The binder covered an exposed β-strand on a cystatin domain-containing protein from the Onchocercidae, along with neighbouring side chains and the start of the target chain. This surface offered backbone hydrogen-bonding groups, hydrophobic patches and lysines. All structures and binding effects described here were computed rather than measured.

Target sequence, possibly one domain of the full protein: MELLPTILTKVNQQSNDEYHLMPIKLLKVSSQVVAGMKYKMEVQVARSECKKSANEQVNLKACKKLEGHPEQVMTLEVWEKPWEDFLQVNILETKALSSV

Starting design, an 82-residue minibinder: DAVLIIDITFDDDEKTATVEIFFEGEVVTVIFDLDEDATRTVTNPAFSAEISFYQRGGNYVIEVLFLSEEMGPETVRIVAPN

Modelled complex:
Amino acid sequence: MELLPTILTKVNQQSNDEYHLMPIKLLKVSSQVVAGMKYKMEVQVARSECKKSANEQVNLKACKKLEGHPEQVMTLEVWEKPWEDFLQVNILETKALSSV
Amino acid sequence: DAVLIIDITFDDDEKTATVEIFFEGEVVTVIFDLDEDATRTVTNPAFSAEISFYQRGGNYVIEVLFLSEEMGPETVRIVAPN
């Protein structure tokens, strides 16, 4: 999967955080080939220096990590149907990095 | 209906990526060293797969080229920041 920035863009659209979250690491992914692709993934994310209040469309690949802030692990459910231009992202869980 | 599941776990401490493929009662596990590009081929009664690990553009890339009579060819490509 090469769509982590696109997936995080969908995550950020569901968030009222002042900053765009960016992917840091993919920890796990489970892929299932069904009507399209379904993924369940654990992604380490961090706040980026890119603020949501900026006037321009953000490119997460160009954003730098905002230092001095705690990182999180998000569990995401993603369903992609490329023939319909369909991408659905559900946030299943968010927890602090190394919270176990 | 046949279900193909591909699980990938990245371990930065051990510098490995573990790929598990589940299909029609067969389970295959392949472990890659994150410091070395590699390709592995698996064949069993239910399917064959070519699994590649390499780095490109600051990302880890895992590609699975899967083939079975039940499902036909499938390609799964996972790209993760390194």

The binder's first strand paired with the target strand through backbone hydrogen bonds from Leu4, Ile6, Ile8 and Phe10 to target Val33, Ser31, Val29 and Leu27, respectively. Its seventh strand, spanning Glu74 to Pro81, covered the mostly hydrophobic surface alongside. Each variant was made from the best design so far, called the parent sequence, and compared with it.

## Variant 1

Put simply, A2P+I8T was predicted to make the binder stick more tightly. Binder position 2, in a loop, had no steady target contact before or after. Thr8 kept the backbone bond to target Val29 but gave up the isoleucine's side-chain contact. These contacts did not explain the gain, and both edits were carried forward.

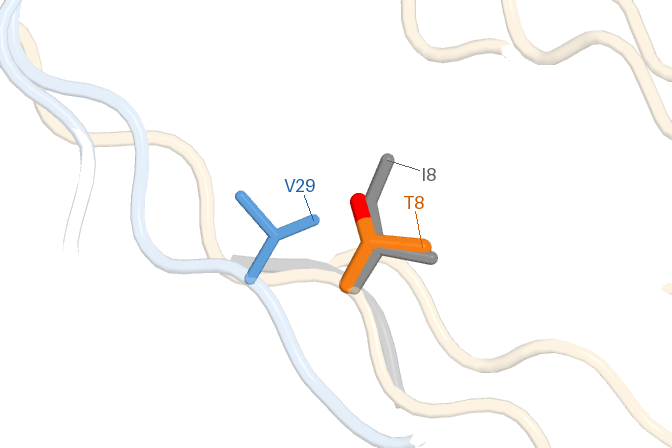
I8T beside target Val29, with the old side chain in gray, the new one in orange and target residues in blue. The close-ups each come from a single predicted structure, whose polar contacts are dashed; the text follows the consensus of the predictions, so the two can differ.

## Variant 2

Relative to the parent sequence, F10Y+E74G+A80G+P81A made the predicted interaction far weaker, and the binder could not be placed reliably. Binder Phe10 and Ala80 had rested against target Leu26, Glu74 against target Val33, and Pro81 against target Leu4. The smaller residues probably removed useful surface, while the glycines may also have loosened the seventh strand.

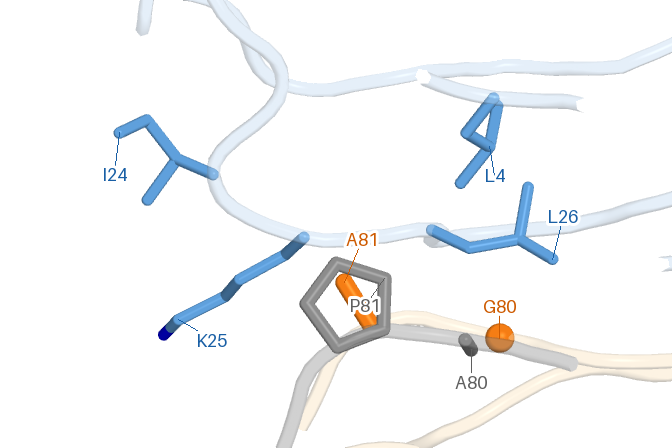
P81A and A80G laid onto the parent's pose, near target Leu4, Ile24, Lys25 and Leu26.

## Variant 3

D7I+T9D+F10K+V79M was predicted to be a far weaker binder, with no dependable docking arrangement. Isoleucine could not reproduce binder Asp7's hydrogen bond to target Ser30, and Lys10 would bring a positive charge to the patch at target Leu26, between two lysines. Either could have hurt, as could the edits facing target Lys28, Met1 and Glu2.

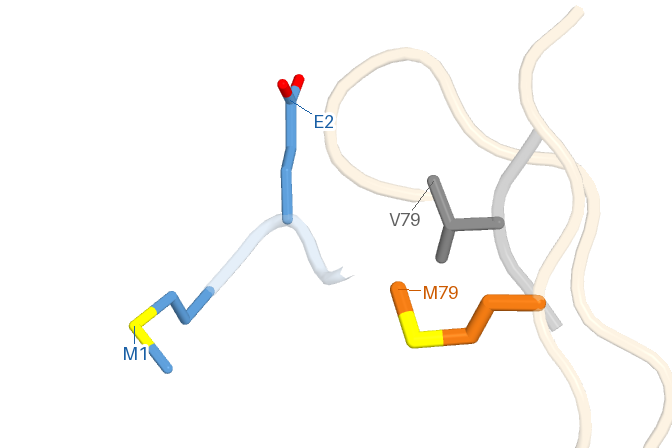
V79M beside target Met1 and Glu2.

## Variant 4

Set against the parent sequence, L4T+D12S was predicted to be far worse, and its position on the target was uncertain. Binder Leu4 had lain against target Val33, while loop residue Asp12 had formed a salt bridge with target Lys25. Shortening one and neutralising the other plausibly weakened both ends of the paired strand.

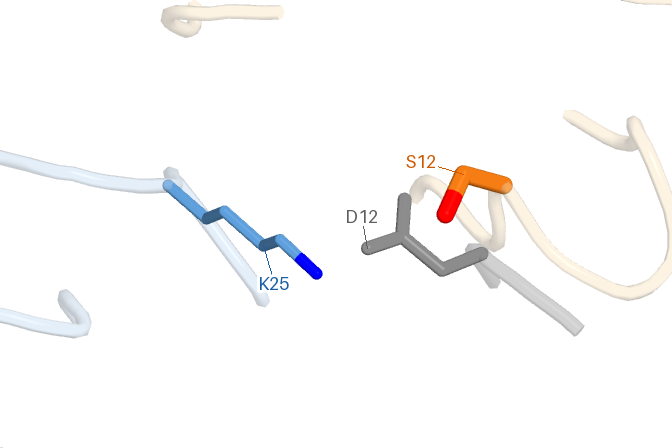
D12S laid onto the parent's pose, beside target Lys25.

## Variant 5

V79M+A80W was expected to make the binder hold far less tightly, and no reliable complex emerged. Binder Val79 had touched target Met1 and Glu2, with a backbone bond to Met1. Ala80 had sat against target Leu26, where tryptophan may have been too bulky, although the methionine was never tested alone.

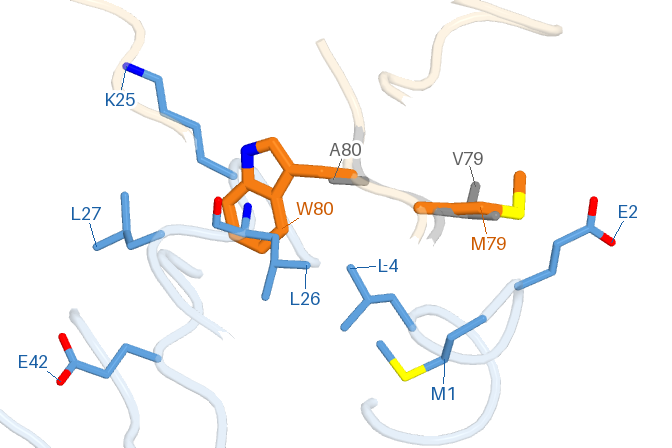
A80W and V79M laid onto the parent's pose, near target residues including Met1, Glu2 and Leu26.

## Variant 6

With L4G+I6F+I78R+V79K, the modelled interaction became far weaker and the binding orientation was unresolved. Glycine removed the binder side chain that had met target Val33, and phenylalanine added bulk opposite target Ser31. Arg78 replaced a hydrophobic partner of target Val29 with a charge, and Lys79 added another next door, so several causes were plausible.

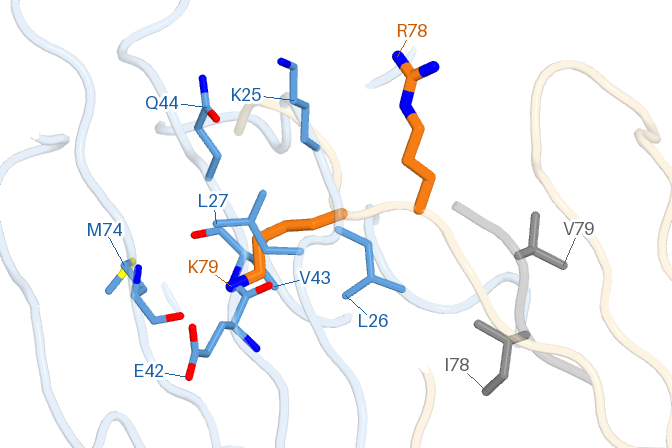
I78R and V79K laid onto the parent's pose, near target residues including Lys25, Leu26, Leu27 and Glu42.

## Variant 7

As a variant of the parent sequence, T9D+V79P was a far weaker binder in the prediction, without a trustworthy placement. Binder Thr9 had touched target Lys28, which might seem to welcome an acid, but aspartate is a poor strand former. Proline lacks an amide hydrogen and may have disrupted both the seventh strand and its backbone bond to target Met1.

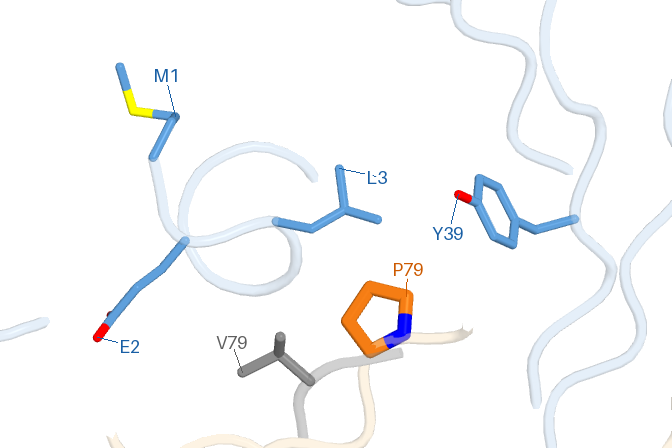
V79P near target Met1, Glu2, Leu3 and Tyr39.

## Variant 8

I6Y+T8D came out far worse in the computed comparison, with no convincing bound structure. Both binder positions had made backbone bonds, to target Ser31 and Val29. Replacing β-branched residues, which favor strands, with a large ring and a short acid may have disturbed that pairing.

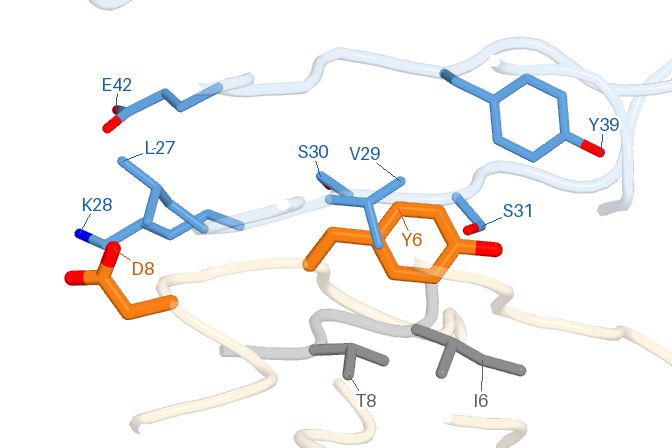
I6Y and T8D laid onto the parent's pose, near target residues including Val29, Ser31 and Tyr39.

## Variant 9

In short, E74R+V79I was predicted to make the binder stick less tightly. Binder Arg74 still touched target Val33, as the glutamate had. Ile79 stayed against target Met1 but lost the contact with Glu2 and the backbone bond to Met1, and binder Arg77 also lost its backbone bond to Met1. A poorer hold on the target's N-terminus may have caused the decline.

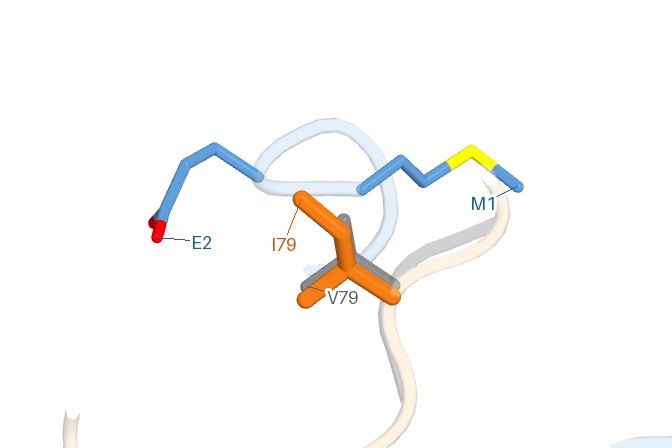
V79I beside target Met1 and Glu2.

## Variant 10

Relative to the parent sequence, E24D+V76I made the predicted interaction stronger. Binder position 24, in a loop, had no lasting target contact in either form. Val76 had touched only target Met37, whereas the larger Ile76 also reached Val33, as did binder Met71 in this variant. Fuller coverage of this hydrophobic patch was the likely explanation, though neither edit was isolated. Both entered the parent sequence.

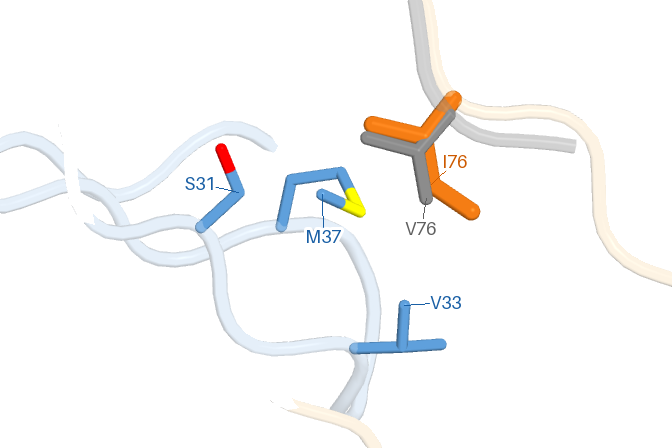
V76I near target Ser31, Val33 and Met37.

## Variant 11

T9I+E74P was modelled as a far weaker binder that could not be positioned with confidence. Binder Thr9 had met target Lys28, and Glu74 had met target Val33. Isoleucine preserved the β-branch, making proline in the seventh strand the more suspect edit on chemical grounds.

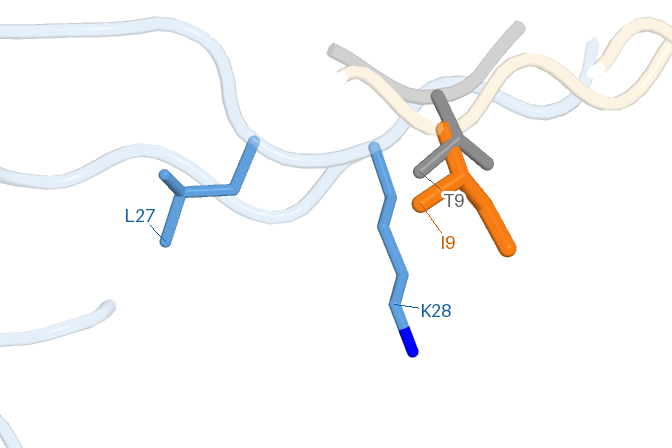
T9I beside target Leu27 and Lys28.

## Variant 12

Against the parent sequence, L4S+I5E+D7E+M71Q was predicted to be far worse. Binder Glu5 kept contact with target Gln32 and hydrogen-bonded to Ser30, while Glu7 left Ser30 for a salt bridge with target Lys28. However, Ser4 only grazed the target and lost the backbone bond to Val33, Gln71 left Val33, and binder Val3 left Gln32. The new polar contacts apparently could not make up for this end of the interface loosening.

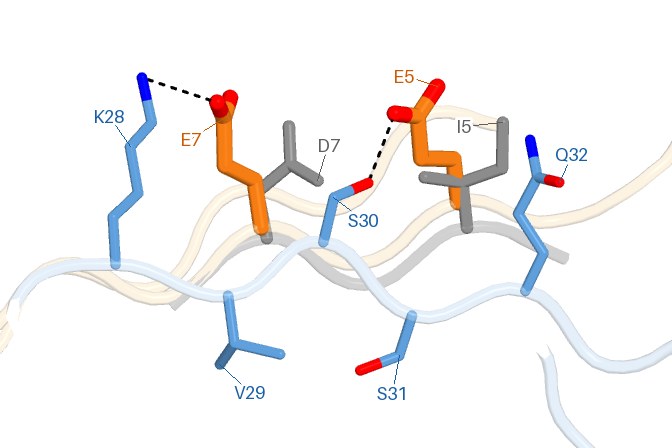
D7E and I5E along target Lys28 to Gln32.

## Variant 13

F10R+D12S was expected to make the binder adhere far less tightly, and its docking was unreliable. The edits replaced the binder's ring against target Leu26 and the acid paired with target Lys25. Arginine would also bring positive charge close to that lysine, probably a poor match.

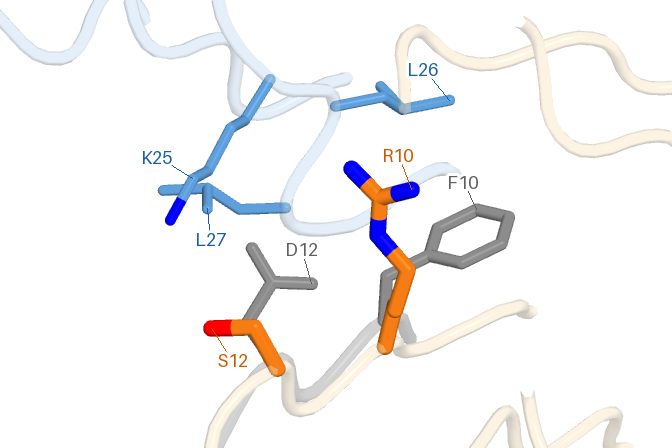
F10R and D12S laid onto the parent's pose, near target Lys25, Leu26 and Leu27.

## Variant 14

With I6V+T9V+I62V+V79F, the computed interaction became stronger. Binder Val6 kept the backbone bond to target Ser31, Val9 kept the contact with target Lys28, and position 62 still made no steady contact. Val79 had touched only target Glu2 in this parent, whereas Phe79 covered Met1 too. The broad ring may have helped, but the credit could not be divided. All four edits were carried forward.

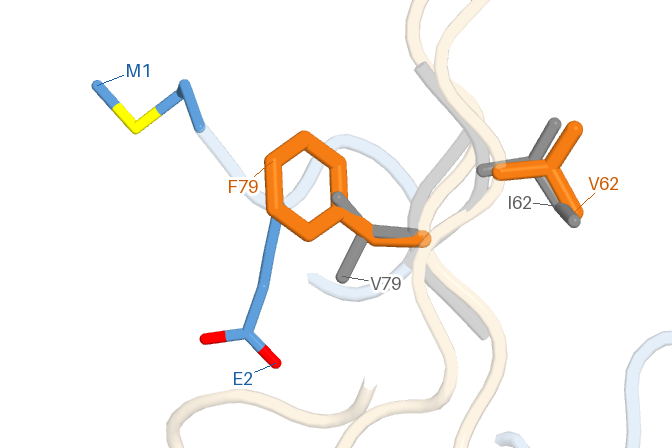
V79F and I62V, shown with target Met1 and Glu2.

## Variant 15

V3A+L4M+I5L+D7S was predicted to be a far weaker binder than the parent sequence. Binder Ala3 lost contact with target Gln32, and Met4, Leu5 and Ser7 only skimmed the target strand. The hydrogen bonds to target Val33 and Ser30 disappeared, although binder Ile76 gained a contact with Ser31. Hydrophobicity alone seemed insufficient at positions 3 to 5, where shape probably mattered too.

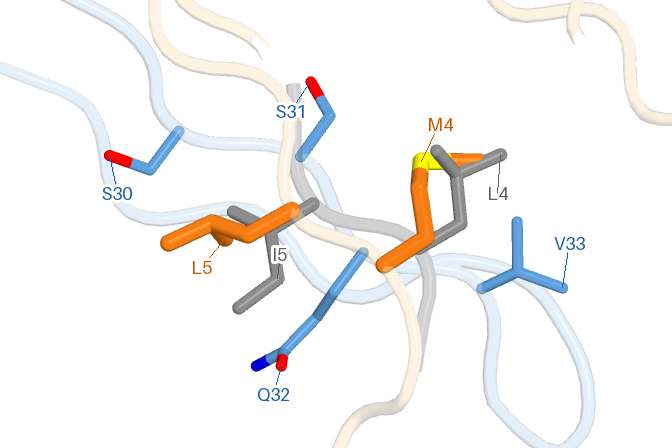
L4M and I5L along target Ser30 to Val33.

## Variant 16

In the computed comparison, D7E+V9T was about equivalent to the parent sequence. The longer binder Glu7 exchanged the hydrogen bond to target Ser30 for a salt bridge with Lys28, while Thr9 only brushed target Leu27 and Lys28. Gains and losses may have cancelled, and neither edit was kept.

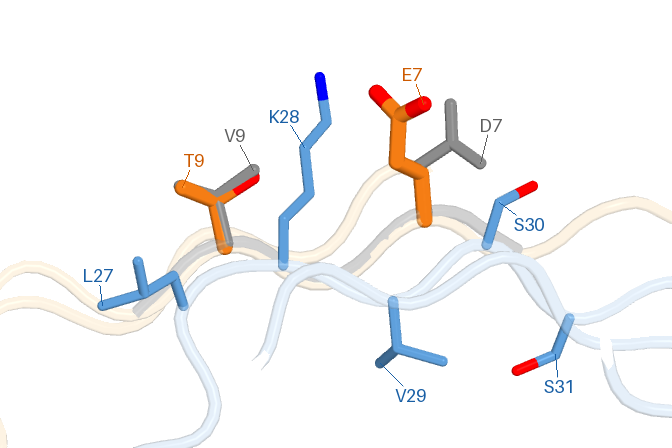
D7E and V9T along target Leu27 to Ser31.

## Variant 17

Put simply, I5V+V6T was predicted to make the binder stick less tightly. Binder Val5 still touched target Gln32, and Thr6 added a hydrogen bond to target Ser31 while keeping the backbone one. However, binder Asp7 lost its bond to Ser30. That loss, or the reduced hydrophobic surface, may have outweighed the addition.

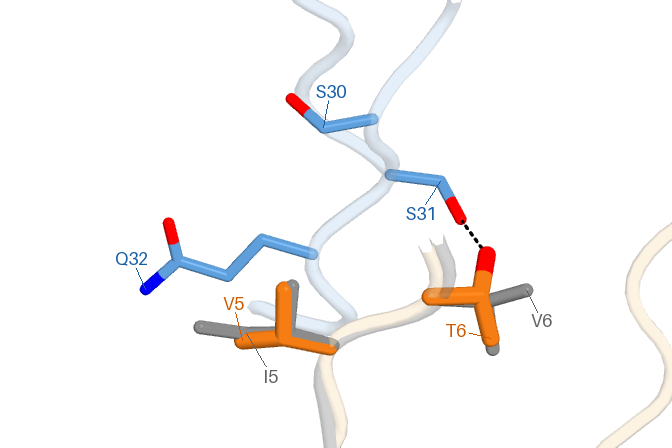
V6T and I5V near target Ser30, Ser31 and Gln32.

## Variant 18

Relative to the parent sequence, D7E+F10L+D12E+I76L made the modelled interaction far weaker and left the binder's placement in doubt. Each edit was conservative, but together they reshaped the side chains facing target Ser30, Leu26, Lys25, Val33 and Met37. Since Glu7 had been tolerated in variant 16, the other edits were likelier causes.

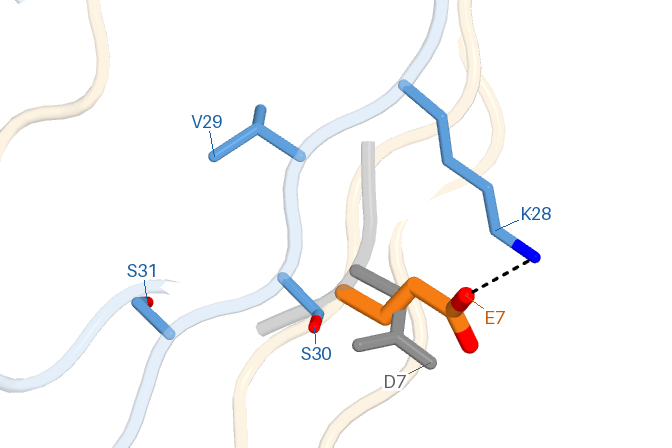
D7E along target Lys28 to Ser31.

## Variant 19

D7F+I76V was a far weaker binder in the prediction. Binder Phe7 lay against target Val29 and Ser30 but could not supply the aspartate's hydrogen bond. Val76 kept target Met37 and lost Val33. Because earlier parents had carried valine there, losing the acid probably contributed to so large a drop.

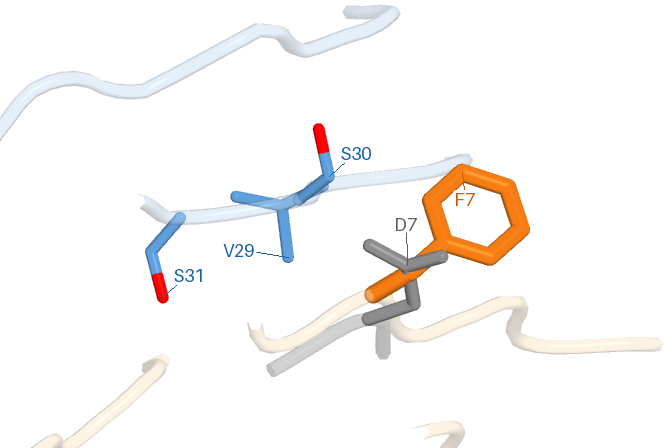
D7F near target Val29, Ser30 and Ser31.

## The resulting design

Variant 14 was the best overall, carrying A2P+I6V+I8T+T9V+E24D+I62V+V76I+V79F relative to the start. It was predicted to bind far better than the starting design, with a confidently modelled interface in which binder Asn59 also hydrogen-bonded to target Glu2.

Final sequence: DPVLIVDTVFDDDEKTATVEIFFDGEVVTVIFDLDEDATRTVTNPAFSAEISFYQRGGNYVVEVLFLSEEMGPETIRIFAPN

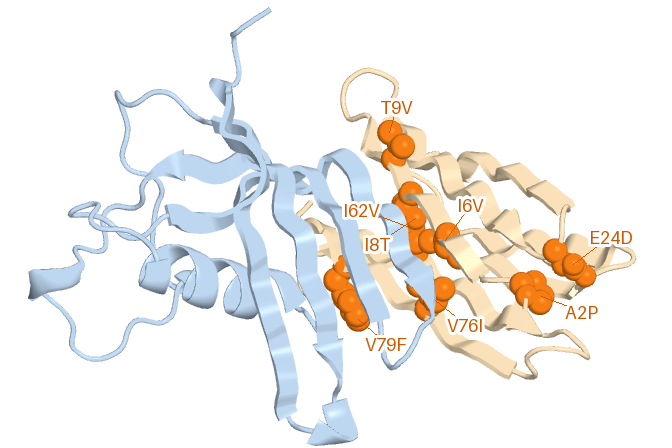
The whole final complex, with the target in pale blue, the binder in pale orange and side chains that differ from the start as orange spheres.

## What the target wants

The predictions favored an intact strand pairing, with binder positions 4, 6, 8 and 10 bonded to the backbone of target Val33, Ser31, Val29 and Leu27. The preferred side chains were leucine at 4, β-branched residues at 3, 5, 6, 8 and 9, and phenylalanine at 10 against target Leu26. Acids suited binder position 7, facing target Ser30 or Lys28, and position 12, where aspartate paired with target Lys25.

Alongside, the predictions favored hydrophobic cover: binder Met71 and Ile76 over target Val33, with Ile76 also on Met37, Ile78 on target Val29, and Phe79 over target Met1 and Glu2. Small binder Ala80 fitted against target Leu26, and Pro81 against target Leu4 and Ile24.

The predictions disfavored variants that put glycine or proline into either contacting strand, aspartate at binder position 8 or 9, large rings at 6, 7 or 80, or positive charge at 10, 74, 78 or 79. New polar contacts gave no predicted gain when they came at the expense of existing ones. Since every variant combined edits, these preferences remained inferences about individual positions.